The starting design was a 91-residue helical minibinder, modelled with its first and third helices against UPF0235 protein HRbin29_00463, a bacterial target.

Target sequence: MVRITLSVTPRASKPRVVWDGAVLRVWVTAPPVDGAANSAALALIAESLEVPRRAVRIAAGATSRRKVLEIDADPGDLARKLERLGP

Starting binder: DPSALARAFFVELEDLLNEYANLVKKSGDPGAVYREHARRLRRAYRRYERRVGDEEELRVLRMLAQMFRNNMEFVLEEREEEREEEDDDDQ

Predicted complex (target, then binder):
């Protein structure tokens, strides 16, 4: 189980995922209500990393500006996928 | 297996992070605990760095090290926030 720092920006004009080397930054169009932005972010992350939706979850800081994302993936494979999401 | 080095490094760092998280919760000086374990993370990284066979493996090791540094920082910030809440009762 790999843990990385996540930042979610709701109400964006279009979906976007960027790995900056330290934080996975995610923009979603969903509003910041009732966990909708977090749910949309997890779906987009799973799609972008080519992993099952059940393989990703927010483990801590769901209401915080900095969150902990948990991903059930091989660490080496995940690191390569994240590098391809660079700016 | 081309990922074997990365998995070994991950396991070692996971053990380090678990020890760190337990100690930082109990410590009166969590910043010192952070600095000590950050040094140990750097030493582990240097040991694995010497064993990489190509630049791709090196990039994977660097990314794993950064991810664990971020996790250590998150744990420290959580501990610092708990201390602030406790100190506010003394105001």
């Amino acid at each position: 189980m790999v843990r990385i720092t996540l930042s979610v920006t709701p109400r964006a004009s279009k979906p976007r995922v960027v790995w900056d080397g330290a934080v996975l930054r995610v923009w979603v169009t969903a509003p910041p209500v009732d966990g909708a932005a977090n749910s949309a972010a997890l779906a987009l992350i799973a799609e972008s990393l080519e992993v099952p939706r059940r393989a990703v979850r927010i483990a801590a800081g769901a209401t915080s500006r900095r969150k902990v994302l948990e991903i059930d993936a091989d660490p080496g494979d995940l690191a390569r996928k994240l590098e391809r999401l660079g700016p | 297996d081309p990922s074997a080095l990365a998995r070994a490094f991950f396991v070692e760092l996971e053990d380090l992070l678990n020890e760190y998280a337990n100690l930082v919760k109990k410590s009166g000086d969590p910043g010192a605990v952070y600095r000590e374990h950050a040094r140990r993370l750097r030493r582990a990284y240097r040991r694995y760095e010497r064993r990489v066979g190509d630049e791709e493996e090196l990039r994977v090791l660097r990314m794993l090290a950064q991810m664990f540094r971020n996790n250590m920082e998150f744990v420290l910030e959580e501990r610092e926030e708990e201390r602030e809440e406790e100190d506010d009762d003394d105001q």

The binder's third helix supplied most of the interface. Glu56, Arg59, Val60 and Leu64 lay along the target helix running from Pro75 to Glu83, Met63 and Met67 reached the target's Trp19, and Gln66, Asn70, Asn71 and Phe74 met its strands and an adjoining loop. From the binder's first helix, Arg7 paired with the target's Asp74, while Phe10 rested against its Val2 and Pro75. All structures and binding changes here came from computer predictions, with nothing measured at the bench.

The first mutant was R59V, replacing a third-helix arginine that formed a salt bridge with the target's Glu83. It was expected to reduce affinity. The complex could not be modelled reliably, so any explanation is tentative, but a short, branched valine cannot pair with a carboxylate and suits a helix less well.

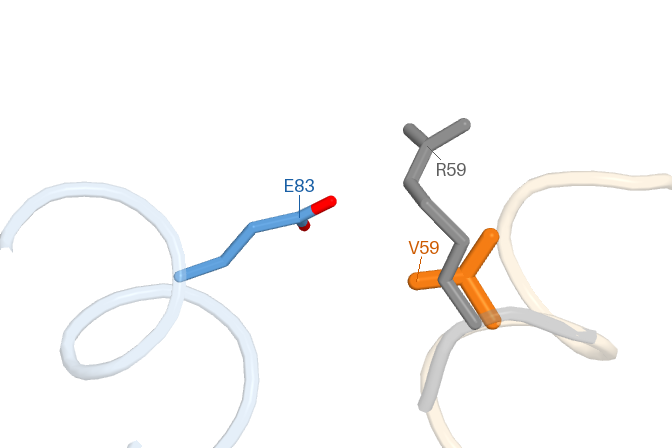
R59V beside the target's Glu83, with the old side chain gray, the new one orange and target residues blue. In every panel, a dashed line is a polar contact in that particular model; the discussion ignores those that don't recur across predictions.

F74Y and E77D came together, farther along that helix. Phe74 lay against the target's Ala60 and Val68, while Glu77 had no lasting partner. Predicted affinity fell, and the binder's placement became uncertain. A hydroxyl may be unwelcome on that nonpolar patch, or aspartate may have weakened the helix; the two effects were not separated.

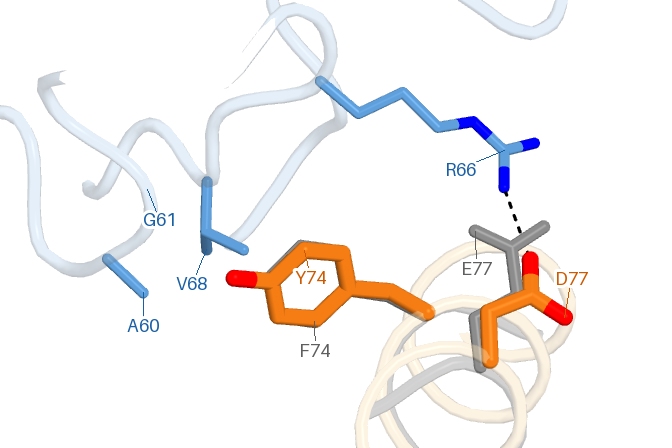
F74Y and E77D with the target's Ala60, Gly61, Arg66 and Val68.

P2R, near the binder's N terminus, was paired with E36R in its second helix. Neither original residue touched the target consistently. This mutant was expected to enhance affinity and became the parent sequence. Neither arginine found a steady partner, and the binder's Met67 and Asn70 lost packing against the target's Val2 and Ala22, respectively, so the contacts did not explain the gain.

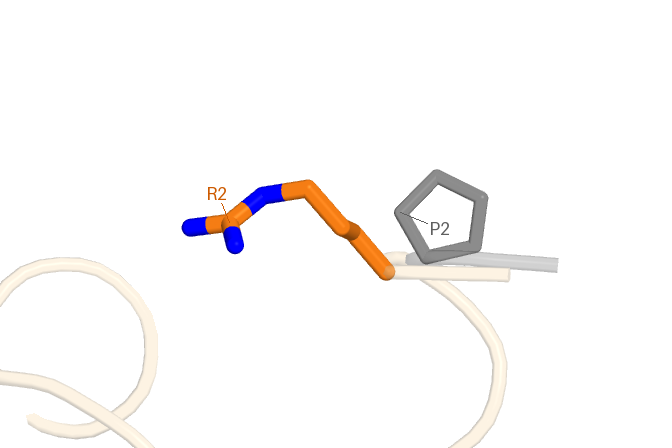
P2R, with no target residue near enough to be drawn.

Next came F10Y with E14I, both in the first helix. Phe10 sat against the target's Val2 and Pro75, and Glu14 only grazed its Met1. The pair was expected to reduce affinity sharply. No dependable arrangement emerged, and this mutant alone could not show whether the added hydroxyl or the swap of an acid for a hydrophobic residue was responsible.

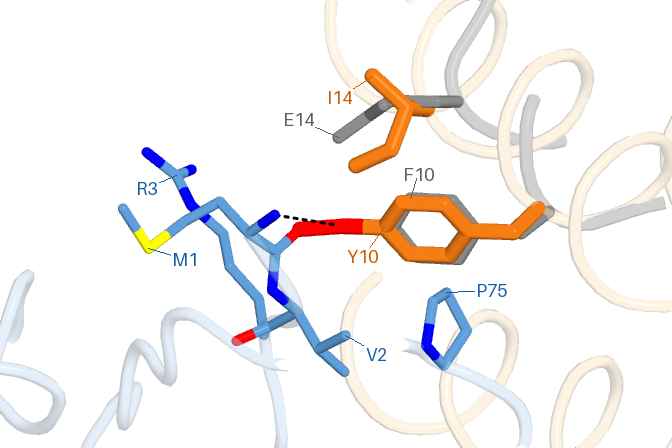
F10Y and E14I near the target's Met1, Val2, Arg3 and Pro75.

R59S and M67Q replaced the partner of the target's Glu83 and a methionine nestled against its Ile4 and Trp19. Expected affinity was essentially unchanged, and the parent sequence was kept. Ser59 hardly reached Glu83. Gln67 gave up Trp19 but stayed against Ile4 and hydrogen-bonded to the backbone of the target's Thr5 and Ala22. Those bonds may have offset the lost salt bridge and packing.

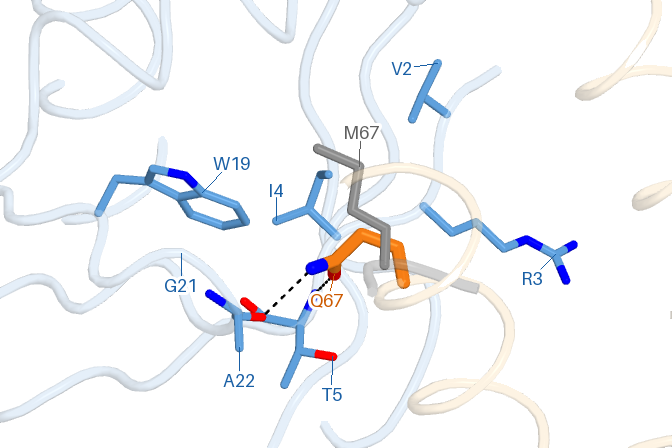
M67Q among the target's Ile4, Thr5, Trp19 and Ala22.

E56R reversed the charge of a third-helix residue that lay against the target's Arg80 in a salt bridge. The prediction was for reduced affinity. It gave no trustworthy geometry, although repulsion between the two arginines is a plausible cause.

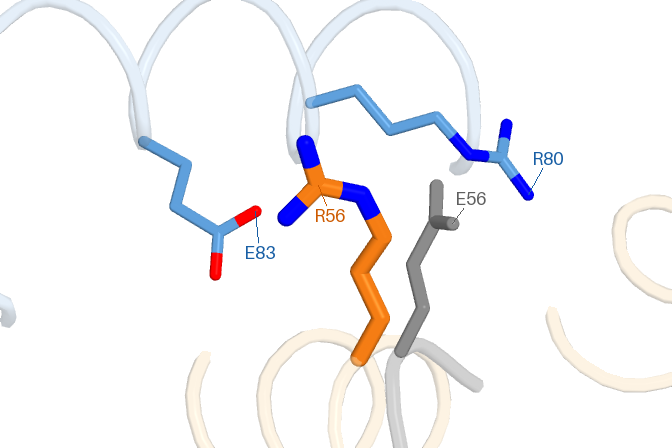
E56R near the target's Arg80 and Glu83.

V60T exchanged a methyl group for a hydroxyl where the binder's valine met the target's Ala79. This was expected to reduce affinity. Threonine still touched Ala79, while the binder's Arg7 lost its packing against the target's Asp74. The shapes are similar, so the likely cost was placing a polar group against a surface that cannot hydrogen-bond to it.

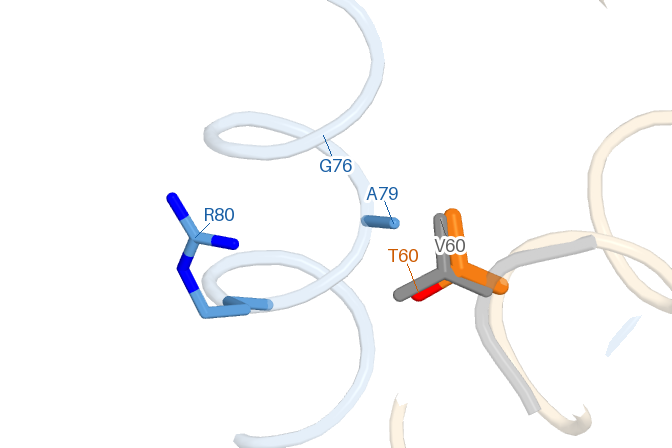
V60T facing the target's Gly76, Ala79 and Arg80.

R7Q removed the first-helix arginine's charge, which had been paired with the target's Asp74. A large reduction in affinity was expected, and the binder no longer had a well-defined position. Glutamine is shorter and neutral, which suggests that this salt bridge helped anchor the first helix.

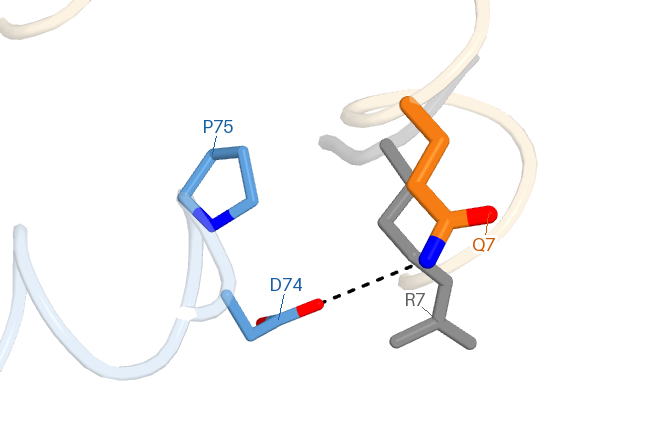
R7Q beside the target's Asp74 and Pro75.

F10Y was then tried alone, on the ring lying against the target's Val2 and Pro75. It was expected to enhance affinity greatly and was carried forward. Tyrosine kept both contacts and hydrogen-bonded to the backbone of the target's Arg3. The binder's Arg2 backbone and Ser3 also gained bonds to the target's Arg80 and Asp77, respectively. A ring with a polar group apparently suited this spot, where nonpolar surface borders accessible backbone. The result also implicated E14I in the earlier double mutant's loss.

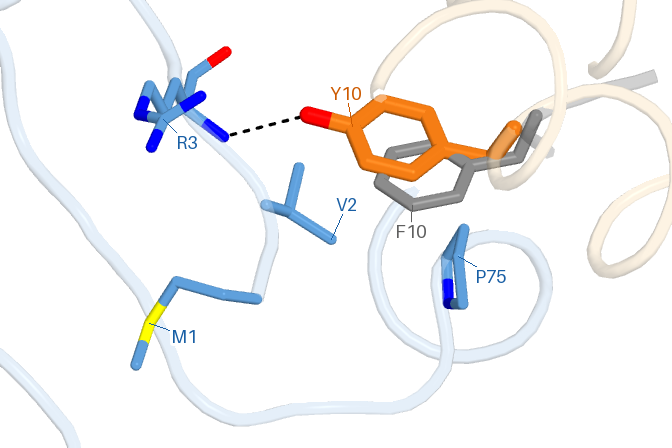
F10Y with the target's Met1, Val2, Arg3 and Pro75.

R59H and L64F altered the salt bridge to the target's Glu83 and a third-helix leucine touching its Pro75. Together they were expected to reduce affinity substantially. His59 hydrogen-bonded to Glu83, and Phe64 spread across Pro75 and Ala79, but the bonds just gained by the binder's Arg2, Ser3 and Tyr10 disappeared. The bulkier ring may have displaced the first helix, though the lost charge could also have mattered.

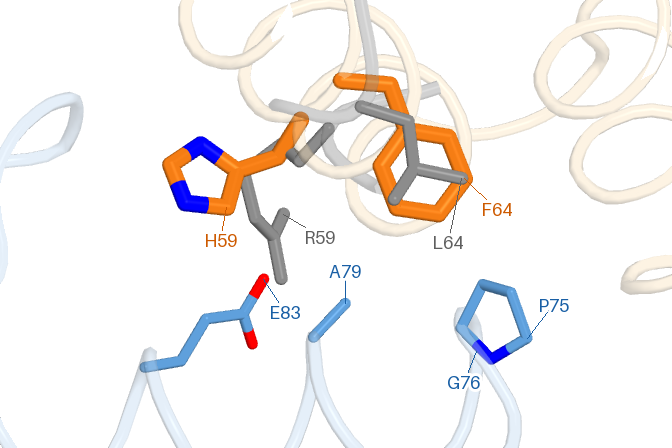
L64F and R59H against the target's Pro75, Gly76, Ala79 and Glu83.

Another mutant combined M63T and N71E. Met63 filled a patch formed by the target's Trp19, Ala79, Leu82 and Glu83, while Asn71 lay against its Arg3 and hydrogen-bonded to that residue's backbone. Predicted affinity dropped steeply. Thr63 bonded to Glu83 but fell short of Leu82, Glu71 merely brushed the target's Thr5, and the binder's Phe74 left its patch. Poorer hydrophobic filling and the missing backbone bond could both have contributed.

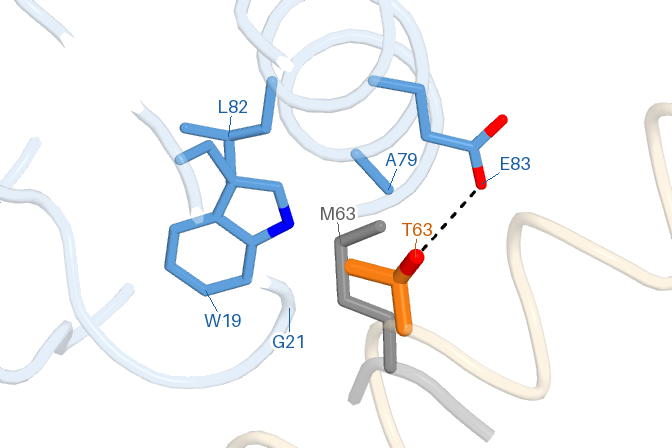
M63T with the target's Trp19, Ala79, Leu82 and Glu83.

N71S shortened that same asparagine, the third helix's link to the target's Arg3 backbone. This single substitution was expected to reduce affinity severely, and it left the binding mode unresolved. Serine can hydrogen-bond, but probably lacked the reach and geometry of the amide.

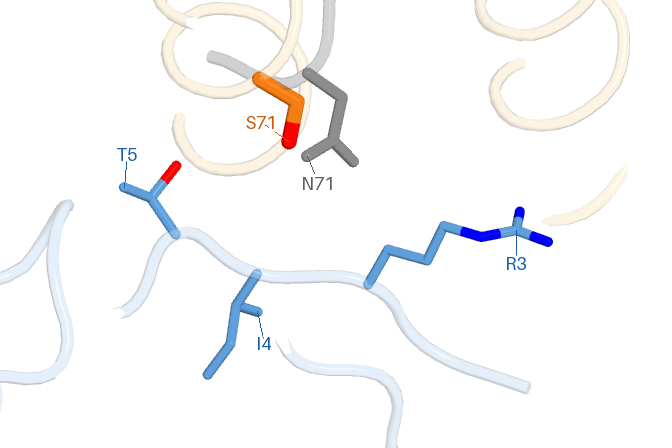
N71S opposite the target's Arg3, Ile4 and Thr5.

E14D was then combined with L64F. Glu14 had only skimmed the target's Met1 and Arg3, and Leu64 rested on its Pro75. The combination was expected to reduce affinity. Asp14 formed a salt bridge with Arg3 and Phe64 again added Ala79, yet the binder's Arg2 lost its backbone bond to the target's Arg80. Both mutants containing Phe64 lost that bond, hinting at crowding, although L64F was never tested alone.

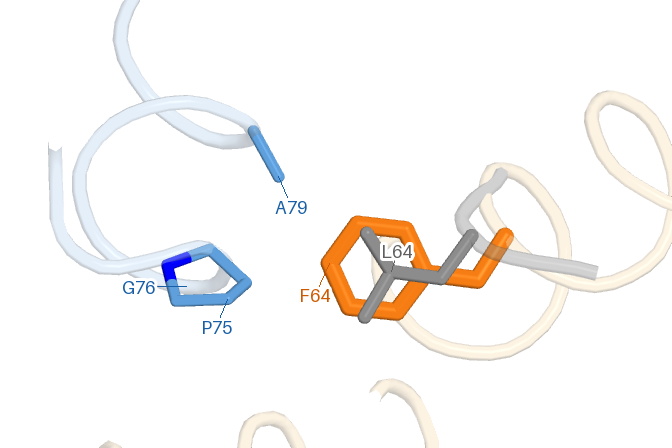
L64F over the target's Pro75, Gly76 and Ala79.

N71R put a long, charged side chain in place of the amide bonded to the target's Arg3 backbone. Affinity was expected to fall markedly. Arg71 made only glancing contact with Arg3, and the binder's Leu64 and Gln66 came away from the target's Pro75 and Ala22. Losing the backbone bond was a likely cause, perhaps compounded by bulk and like charge.

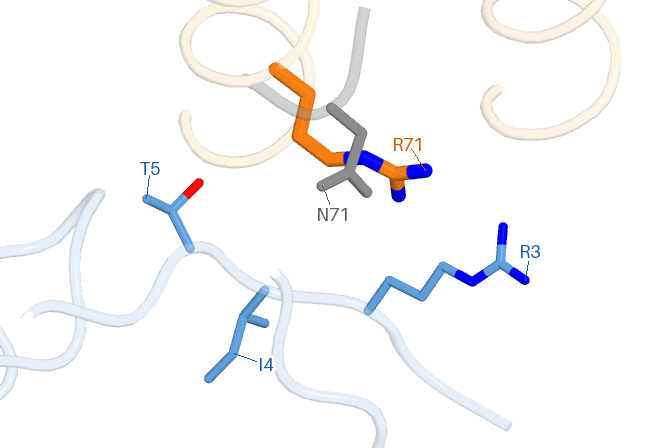
N71R alongside the target's Arg3, Ile4 and Thr5.

S3N changed a serine at the start of the first helix that hydrogen-bonded to the target's Asp77 and Arg80. It was expected to enhance affinity and joined the parent sequence. Asparagine retained those partners, added a bond to the target's Asp74, and fitted against Asp74 and Gly76. An amide both donates and accepts hydrogen bonds, and its extra reach probably helped it span this cluster of charges.

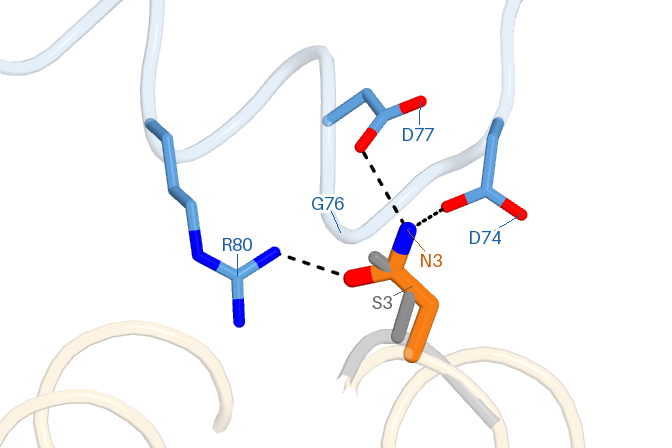
S3N among the target's Asp74, Gly76, Asp77 and Arg80.

Y10H replaced the tyrosine, which by then bonded to the backbone of the target's Met1 and Arg3 while touching Val2 and Pro75. Little change in affinity was expected, so tyrosine stayed. Histidine preserved the packing and the Met1 bond without reaching Arg3. The benefit here therefore seemed to come from a polar ring engaging this stretch of backbone, with the Arg3 bond itself dispensable.

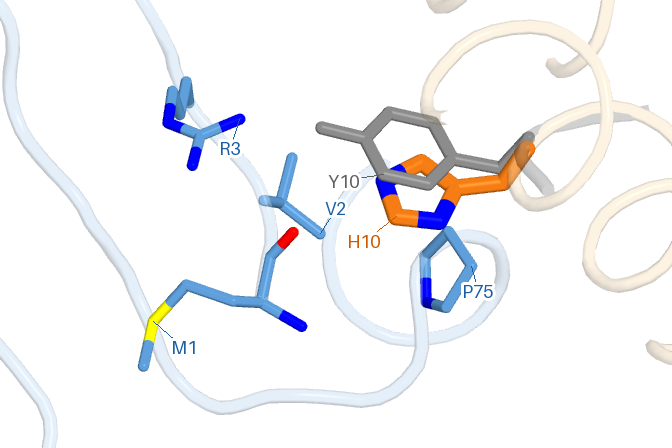
Y10H next to the target's Met1, Val2, Arg3 and Pro75.

L64V trimmed the leucine resting on the target's Pro75. The expected effect was a major reduction in affinity. Valine made no sustained contact with the target, so it was probably too short to cover the proline ring despite being hydrophobic.

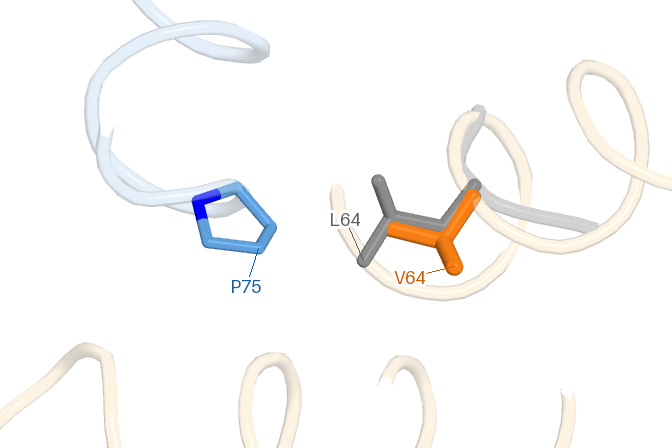
L64V across from the target's Pro75.

N71H placed an imidazole where asparagine bonded to the target's Arg3 backbone. It was expected to reduce affinity. His71 turned to the target's Val68, and the binder's Phe74 lost touch with Ala60. New interactions, from the binder's Glu14 to Arg3 and from its Asn70 to Thr5, apparently did not compensate for the missing backbone bond.

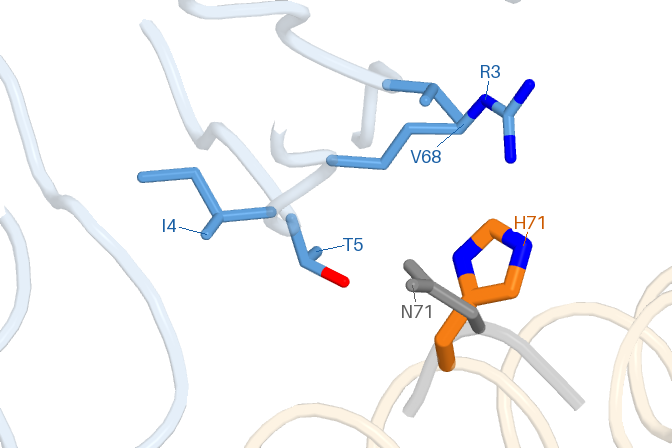
N71H with the target's Arg3, Ile4, Thr5 and Val68.

E56D shortened the acid paired with the target's Arg80. Reduced affinity was predicted. Aspartate kept both the salt bridge and the packing, so the contacts offered no clear reason, though its poorer helix propensity may have played a part.

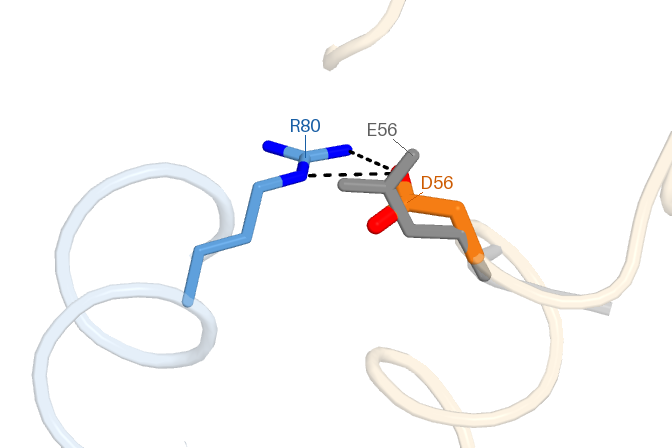
E56D beside the target's Arg80.

The best design overall carried P2R, S3N, F10Y and E36R. It was expected to have much higher affinity than the starting design, and its interface was modelled with confidence.

Final binder: DRNALARAFYVELEDLLNEYANLVKKSGDPGAVYRRHARRLRRAYRRYERRVGDEEELRVLRMLAQMFRNNMEFVLEEREEEREEEDDDDQ

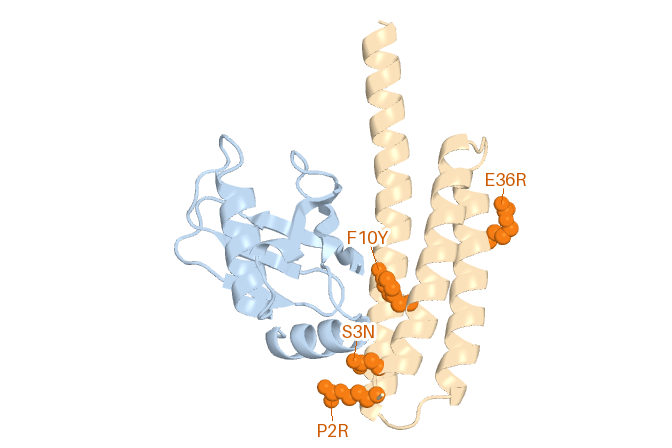
The final complex, with the target pale blue, the binder pale orange and the side chains that differ from the start as orange spheres.

Taken together, the predictions favored a hydrophobic center bordered by well-placed polar groups. In the center, that meant leucine at binder position 64 to reach the target's Pro75 and nonpolar valine at 60 against Ala79. Met63 near the target's Trp19 and Phe74 against its Ala60 and Val68 also looked worth keeping, though each was changed only in a double mutant. Along the target's N-terminal backbone, the predictions favored a polar ring, tyrosine or histidine, at binder position 10 and specifically asparagine at 71.

The target's charged residues were best served by the binder's Asn3 among Asp74, Asp77 and Arg80, its Arg7 opposite Asp74, and its Glu56 opposite Arg80. Arg59 suited the target's Glu83, although serine there was tolerated alongside Gln67. The arginines at 2 and 36 helped as a pair, for unclear reasons. The predictions argued against neutralizing position 7, reversing or shortening the acid at 56, putting threonine at 60, shrinking 64 or replacing Asn71, and, less directly, against isoleucine at 14 and phenylalanine at 64.